A binding site built from β-strands and loops poses a mixed chemical problem: a partner must cover nonpolar surface while compensating polar groups for the water they lose. Here the site belonged to a phytocyanin domain-containing protein from Vigna, and the binder was a nanobody. All structures and outcomes were computed, and none was tested at the bench.

Target sequence: MLVLCSDMAHATNYVVGGRDGWSTNASSWSGKVFKTGDKLLFVYDATKHNVVVVDQGGYNSCSAPAGSKTYQTGHDYIQLLKGLSYFISSFPGDCQAGTKFSCTAL

Starting nanobody: QVQLVESGGGLVQAGGSLRLSCAASGFTISTQKVHWYRQAPGKEREWVAAISPDGGSTHYADSVKGRFTISRDNAKNTVYLQMNSLKPEDTAVYYCNVLVLTSPFRGIDYWGQGTQVTVSS

This is the structural model for those sequences.
């Protein structure tokens, strides 16, 4: 039975960057291991950051090709697919300053 | 039972004002940063405003800066969004949100049911 839960207020999420949220300290949280289907939560001031899904090359170079999946609501839930996942902010200088995150889902 | 309940929405003409309330029960809101979000039909939810636990720091999306004011009354366990100079593009369901960290990397994300704001031209 599929139940639509209008009360998503009780969902537990993995908060990227913890209390600091999605910020220049986010990279220090990288390398954690999750399960496929786990949800990451990115919380931030959307006037200062976004969340762009990139590959390893884009992560290492802090570049987001045109058409990259981009989130910018300030409260983004991203469900992990099996394998490696890479996220950056494409705001100027932001990824280079540490607003990036990588992880593995098994 | 932890609950957030938004109220104060309604129909208002452009240029008008509304004051939204977010009342918390089952936990003490004074230790928590509170956000307001809104979602218009067919659009992604967007962040509107945030207020620090003690009320000393407030932040706003550019689209509402100067028109909306977030405030809190911790004795009443309630956060407010004063919305002035309303425009048709402010039409949305408004949600309050609290993220409660239970560990360094995990949190519980609480949302209210939302309150409808409709701004007519």
């Amino acid at each position: 039975m599929l139940v639509l839960c209008s009360d998503m207020a009780h969902a537990t999420n993995y908060v990227v960057g913890g209390r600091d949220g999605w910020s220049t300290n986010a990279s220090s949280w990288s390398g954690k291991v999750f399960k496929t289907g786990d949800k990451l939560l990115f919380v931030y001031d959307a006037t200062k950051h976004n969340v762009v899904v990139v590959d390893q090359g884009g992560y290492n170079s802090c570049s987001a090709p045109a058409g990259s999946k981009t989130y910018q609501t300030g409260h983004d839930y991203i469900q992990l697919l099996k394998g490696l996942s890479y996220f950056i902010s494409s705001f100027p200088g932001d990824c280079q300053a540490g607003t990036k995150f990588s992880c593995t889902a098994l | 039972q932890v609950q957030l309940v938004e109220s104060g929405g309604g129909l208002v003409q452009a240029g008008g004002s509304l004051r939204l309330s977010c009342a918390a029960s089952g936990f003490t809101i004074s230790t928590q940063k509170v956000h307001w979000y809104r979602q218009a039909p067919g659009k992604e939810r967007e962040w509107v405003a945030a207020i620090s636990p003690d009320g000393g720091s407030t932040h706003y999306a550019d689209s509402v800066k100067g028109r909306f004011t977030i405030s809190r009354d911790n004795a009443k366990n309630t956060v407010y969004l004063q919305m002035n100079s309303l425009k048709p593009e402010d039409t949305a369901v408004y949600y309050c949100n609290v993220l409660v960290l239970t560990s360094p990397f995990r949190g519980i994300d609480y949302w209210g049911q939302g309150t409808q704001v409709t701004v007519s031209s």

Residues were numbered sequentially along each chain, without an antibody numbering scheme. The nanobody's framework residues Tyr37, Glu44, Trp47 and Trp111 met the target around Asp45 and Thr73 to Tyr77. Its third complementarity-determining region, CDR3, formed backbone hydrogen bonds with target Asn13 and Val15. Each step was made from, and compared with, the best design so far, called the working design.

The first step changed CDR3 aspartate 109 to glycine. The aspartate had rested against target His75 and Tyr77, hydrogen-bonding to both. Computed binding went down sharply, and the replacement was discarded. The nanobody could no longer be placed reliably, probably because glycine had no side chain to engage these polar rings.

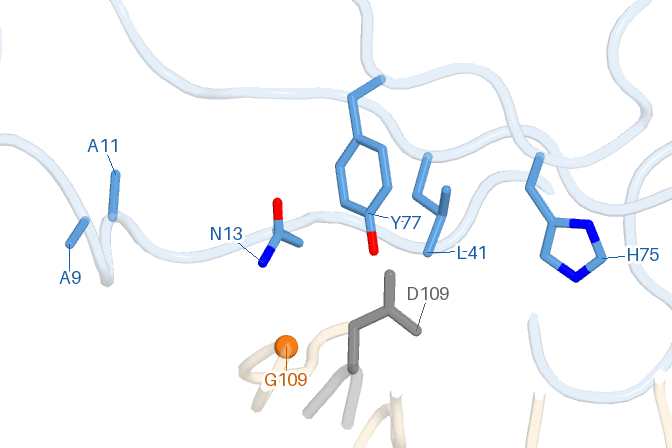
Aspartate 109 to glycine near target His75 and Tyr77, with the old side chain in gray, the new residue in orange and the target in blue. Only one of the repeated predictions is pictured each time, with dashes for its possible hydrogen bonds; some don't hold up in repeat predictions, and the text doesn't count them.

The next step combined three CDR3 replacements: asparagine 97 to tyrosine, phenylalanine 105 to tryptophan and arginine 106 to asparagine. Asn97 had grazed target His75, Phe105 had lain against target Tyr14, Trp29 and Lys32, and Arg106 had touched target Thr12 and hydrogen-bonded to Tyr14. The variant was predicted to bind better and became the working design. Tyr97 packed against and hydrogen-bonded to target His75, Trp105 additionally reached target Phe34 and Phe101, and Asn106 kept only the Thr12 contact. Elsewhere, binder His59 engaged target Asp45. Broader aromatic packing plausibly helped, although the individual contributions could not be separated here.

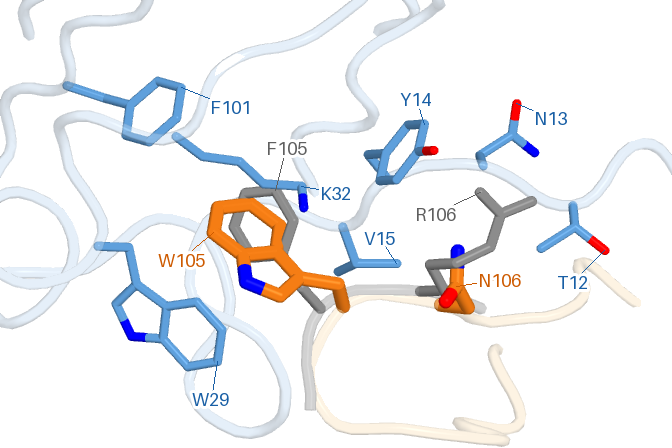
Phenylalanine 105 to tryptophan and arginine 106 to asparagine, with target Thr12, Tyr14, Trp29 and Phe101.

Aspartate 109, still hydrogen-bonded to target His75 and Tyr77, was then changed to valine. This was predicted to be severely damaging and was dropped. No dependable complex emerged, suggesting that a branched hydrocarbon could not substitute for a carboxylate that accepted hydrogen bonds.

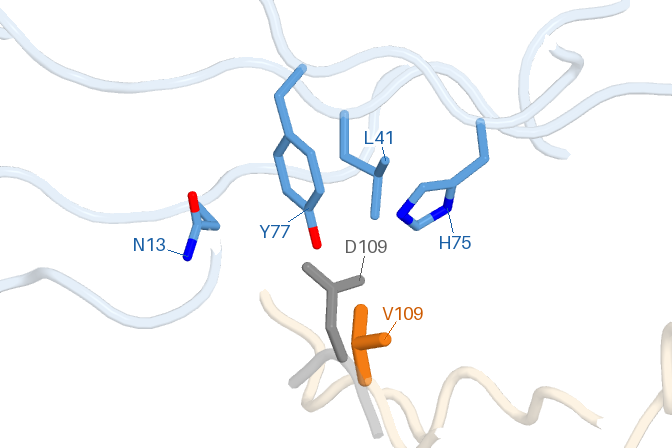
Aspartate 109 to valine beside target Leu41, His75 and Tyr77.

Returning tryptophan 105 to phenylalanine altered the ring lying among target Tyr14, Trp29, Lys32, Phe34 and Phe101. The variant underperformed in silico, so tryptophan stayed. Phenylalanine preserved the backbone bond to target Val15 but packed only against Tyr14 and Trp29. This isolated a benefit of tryptophan, whose larger indole presumably covered the aromatic patch more fully.

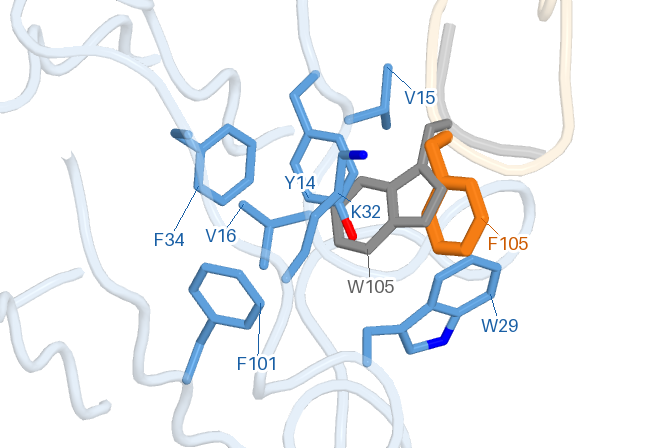
Tryptophan 105 to phenylalanine among target Tyr14, Trp29, Phe34 and Phe101.

CDR3 isoleucine 108, which leaned on target His10, was next changed to tyrosine. The replacement was predicted to be tolerated, with essentially no change, and isoleucine was retained. Tyrosine only brushed His10, so that contact probably contributed little.

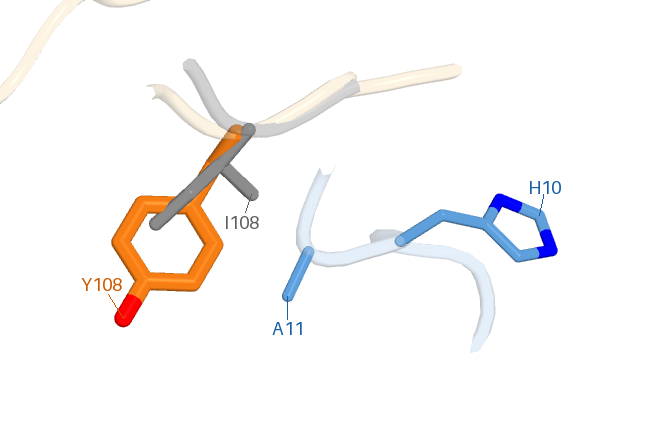
Isoleucine 108 to tyrosine near target His10 and Ala11.

In CDR2, histidine 59 was changed to aspartate. The histidine had touched target Asp45 and hydrogen-bonded to it. Computed binding went up, and Asp59 joined the working design. It formed a salt bridge with target Lys48, an attraction that apparently outweighed both the lost hydrogen bond and the nearby negative charge of Asp45.

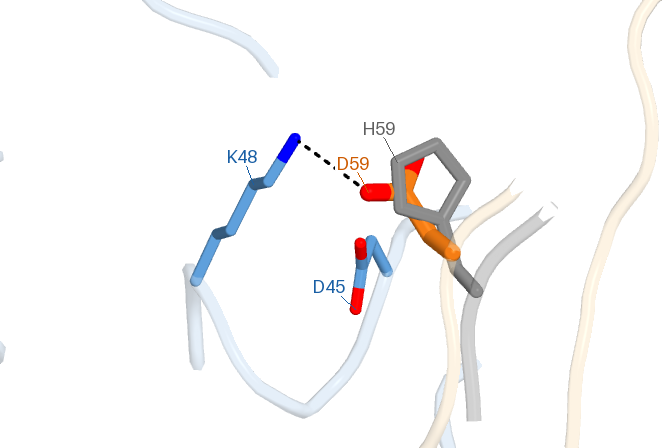
Histidine 59 to aspartate with target Asp45 and Lys48.

Another step combined tyrosine 97 to glutamine, leucine 101 to tyrosine and tryptophan 105 to methionine. These CDR3 residues had contacted, respectively, the target's His75, its Val15, Gly18 and Arg19, and its aromatic patch. The variant was predicted to bind far worse and was set aside. Gln97 scarcely reached His75, Tyr101 added a hydrogen bond to the Gly18 backbone, and Met105 lost target Lys32 and Phe34 as the nanobody shifted. Trading rings for flexible chains may have loosened the fit, but no single replacement could be blamed.

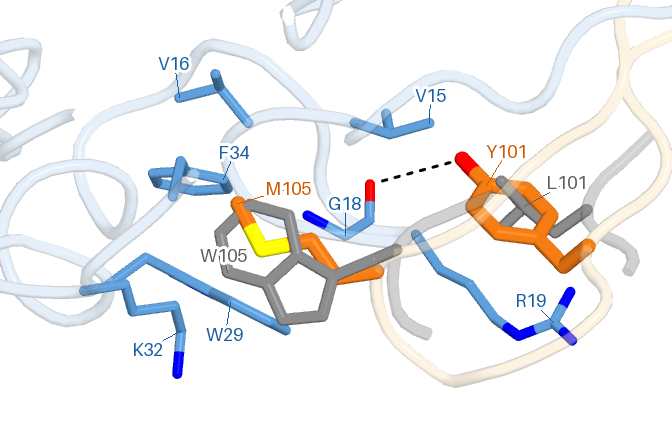
Tryptophan 105 to methionine and leucine 101 to tyrosine, with target Gly18, Arg19, Trp29 and Phe34.

Leucine 99 to phenylalanine was then paired with asparagine 106 to aspartate, both in CDR3. The leucine had touched target Val15, and the asparagine now hydrogen-bonded to the backbone of target Asn13. Computed binding went down steeply, and neither was kept. With no trustworthy arrangement of the complex, contacts could not explain the loss; crowding by the ring and a poorly accommodated charge were both possible.

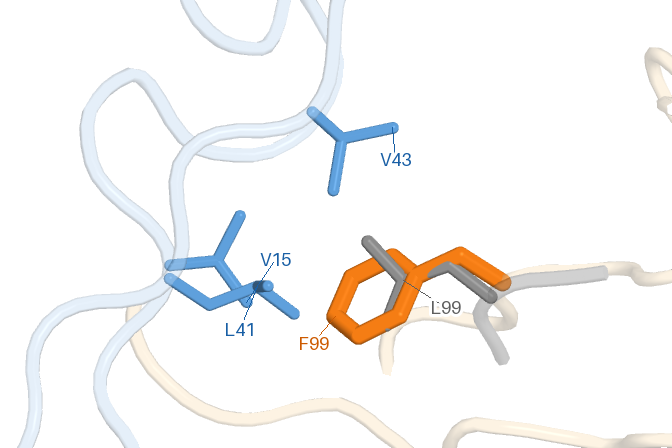
Leucine 99 to phenylalanine near target Val15, Leu41 and Val43.

The following step changed aspartate 59 to tyrosine and leucine 101 to isoleucine. Asp59 had paired with target Lys48, while Leu101 lay across target Val15, Gly18 and Arg19. The combination underperformed in silico and was rejected. Tyr59 found no lasting partner, and Ile101 lost Gly18. The missing salt bridge, the altered branching or both could have been responsible.

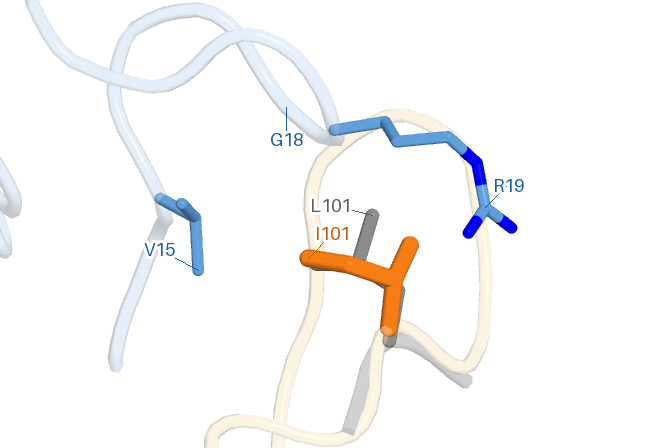
Leucine 101 to isoleucine beside target Val15, Gly18 and Arg19.

Changing aspartate 109 to glutamate lengthened the acid facing target His75 and Tyr77 by one methylene group. This variant outperformed the working design in silico and succeeded it. Glu109 maintained the hydrogen bonds and also touched target Leu41, although binder Tyr97 lost its hydrogen bond to His75. The extra reach may have positioned the carboxylate more comfortably.

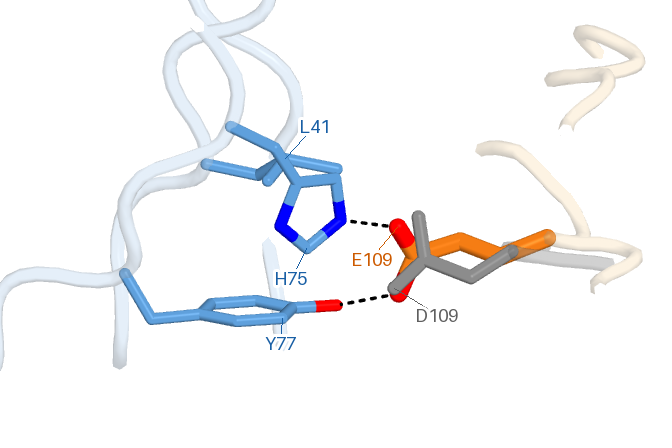
Aspartate 109 to glutamate with target Leu41, His75 and Tyr77.

Next came asparagine 106 to threonine together with glycine 107 to phenylalanine. Asn106 had bonded to the backbone of target Asn13, and its CDR3 neighbor Gly107 had hardly met target Val15. The pair was predicted to be advantageous and was carried forward. Thr106 settled against target Tyr14, while Phe107 spread across target Asn13, Tyr14, Val15, Leu41 and Tyr77. Covering this largely nonpolar strand surface was a plausible source of the gain, though neither replacement was tried alone.

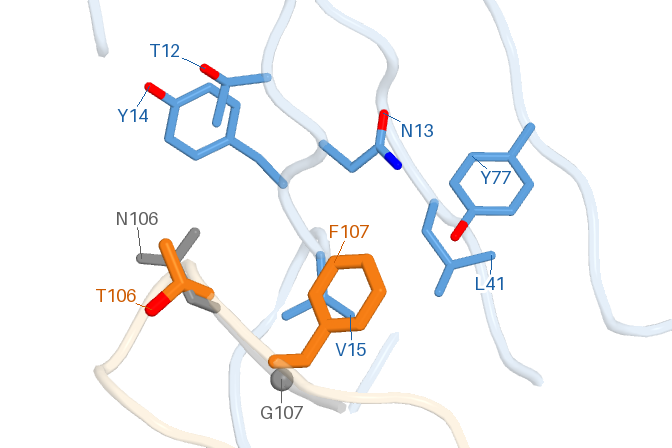
Glycine 107 to phenylalanine and asparagine 106 to threonine, with target Tyr14, Val15, Leu41 and Tyr77.

Tyrosine 97 to asparagine, tryptophan 105 to arginine and glutamate 109 to tryptophan were then introduced together. On the target, Tyr97 had touched His75, Trp105 had covered the aromatic patch, and Glu109 had bonded to His75 and Tyr77. The variant was predicted to bind much worse and was abandoned. Its position on the target was uncertain, perhaps because the indole and the carboxylate had been removed at once.

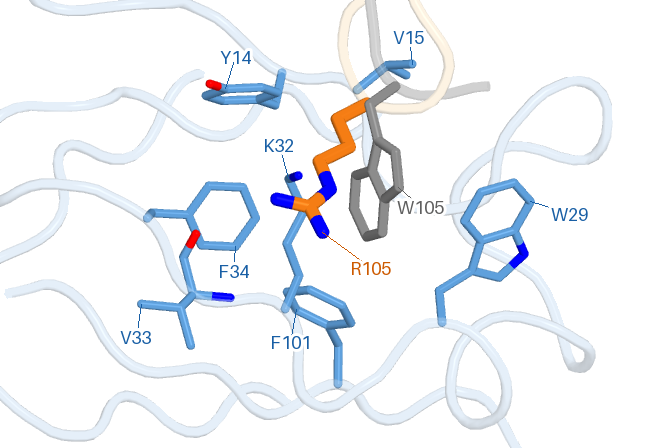
Tryptophan 105 to arginine, overlaid on the earlier design's pose, near target Tyr14, Trp29, Lys32 and Phe34.

Tyrosine 97 to asparagine was also made alone, exchanging the ring that lay against target His75. Computed binding went down, so tyrosine remained. Asn97 made only glancing contact, and binder Tyr37 and Glu109 lost their packing against target Gly74 and Tyr77, respectively. The ring therefore seemed to support its neighbors as well as touch the target.

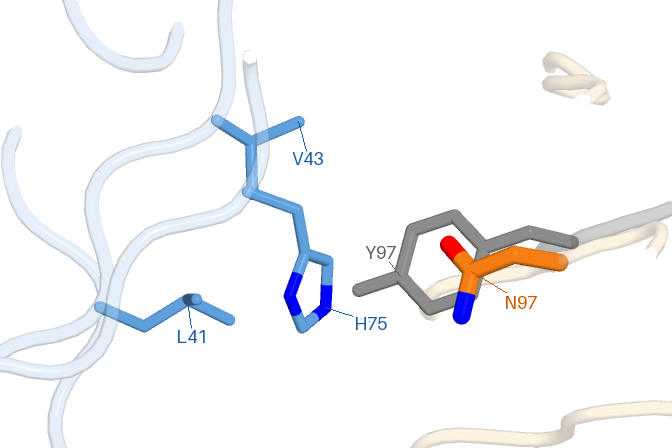
Tyrosine 97 to asparagine near target Leu41, Val43 and His75.

Leucine 101, now resting on target Gly18 and Arg19, was changed to tyrosine by itself. The replacement was predicted to be damaging and was not adopted. Yet Tyr101 kept those contacts, reached target Val15 and hydrogen-bonded to the Gly18 backbone. The contacts did not explain the result, a reminder that added interactions need not yield a net gain.

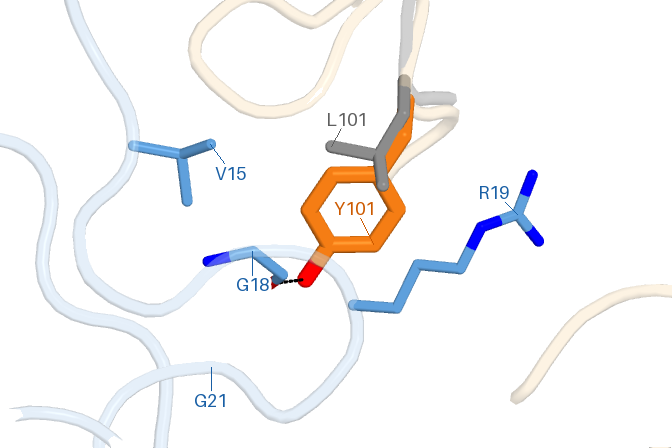
Leucine 101 to tyrosine with target Val15, Gly18 and Arg19.

A further step changed proline 53 to serine in CDR2 and proline 104 to histidine in CDR3. Pro53 had skimmed target Arg19, and Pro104 had sat against target Trp29. The variant underperformed in silico, and both prolines stayed. Ser53 had no persistent target contact, while His104 still met Trp29. Because proline restricts the backbone, increased loop flexibility was one possible cost.

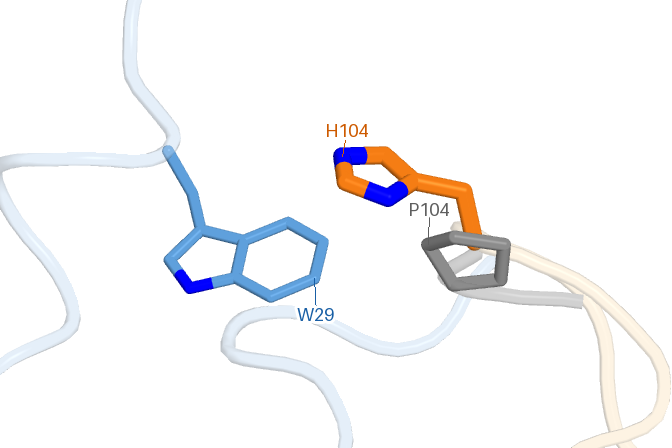
Proline 104 to histidine beside target Trp29.

Leucine 101 to phenylalanine was combined with glutamate 109 to aspartate. The leucine had touched target Gly18 and Arg19, and the glutamate had hydrogen-bonded to target His75 and Tyr77. Computed binding went down greatly, leaving the working design unchanged. The new phenylalanine added contact with target Val15, but Asp109 bonded only to Tyr77. A shorter acid and a bulkier residue 101 may both have contributed, in line with the earlier single replacements.

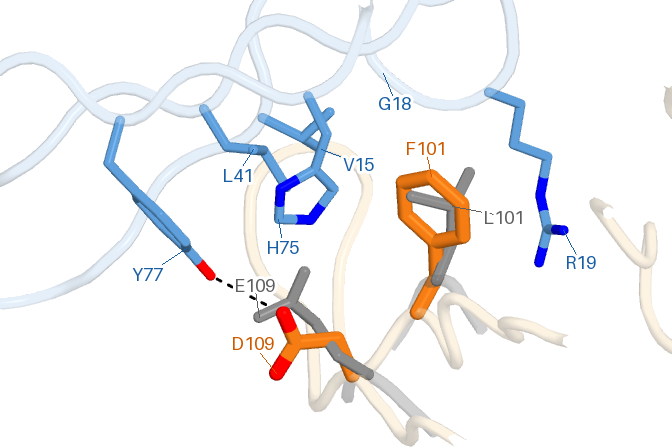
Leucine 101 to phenylalanine and glutamate 109 to aspartate, with target Gly18, Arg19, His75 and Tyr77.

The best design overall carried Asp59, Tyr97, Trp105, Thr106, Phe107 and Glu109. Its interface was modelled with confidence, and it was predicted to bind far better than the starting nanobody.

Final sequence: QVQLVESGGGLVQAGGSLRLSCAASGFTISTQKVHWYRQAPGKEREWVAAISPDGGSTDYADSVKGRFTISRDNAKNTVYLQMNSLKPEDTAVYYCYVLVLTSPWTFIEYWGQGTQVTVSS

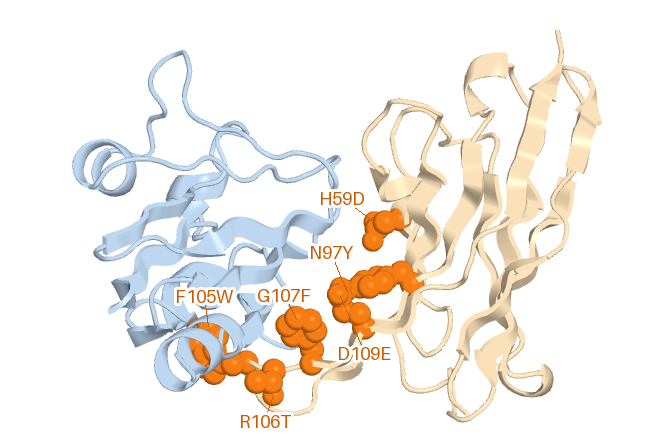
The whole final complex, with the target in pale blue, the binder in pale orange and side chains that differ from the start as orange spheres.

For this target, the predictions favored a CDR3 that combined broad aromatic packing with a well-placed acid. They preferred tryptophan at binder position 105, against target Tyr14, Trp29, Phe34 and Phe101; tyrosine at 97, against target His75; and glutamate at 109, hydrogen-bonding to target His75 and Tyr77. Binder Thr106 and Phe107 were favored as a pair over the target's strands, as was aspartate at 59 opposite target Lys48, while framework Tyr37, Glu44, Trp47 and Trp111 completed the interface.

The predictions argued most strongly against removing the carboxylate at binder position 109. They also disfavored the smaller side chains tried at 97 and 105, an aromatic ring in place of leucine at 101, the pairing of Phe99 with Asp106, and the joint loss of prolines 53 and 104.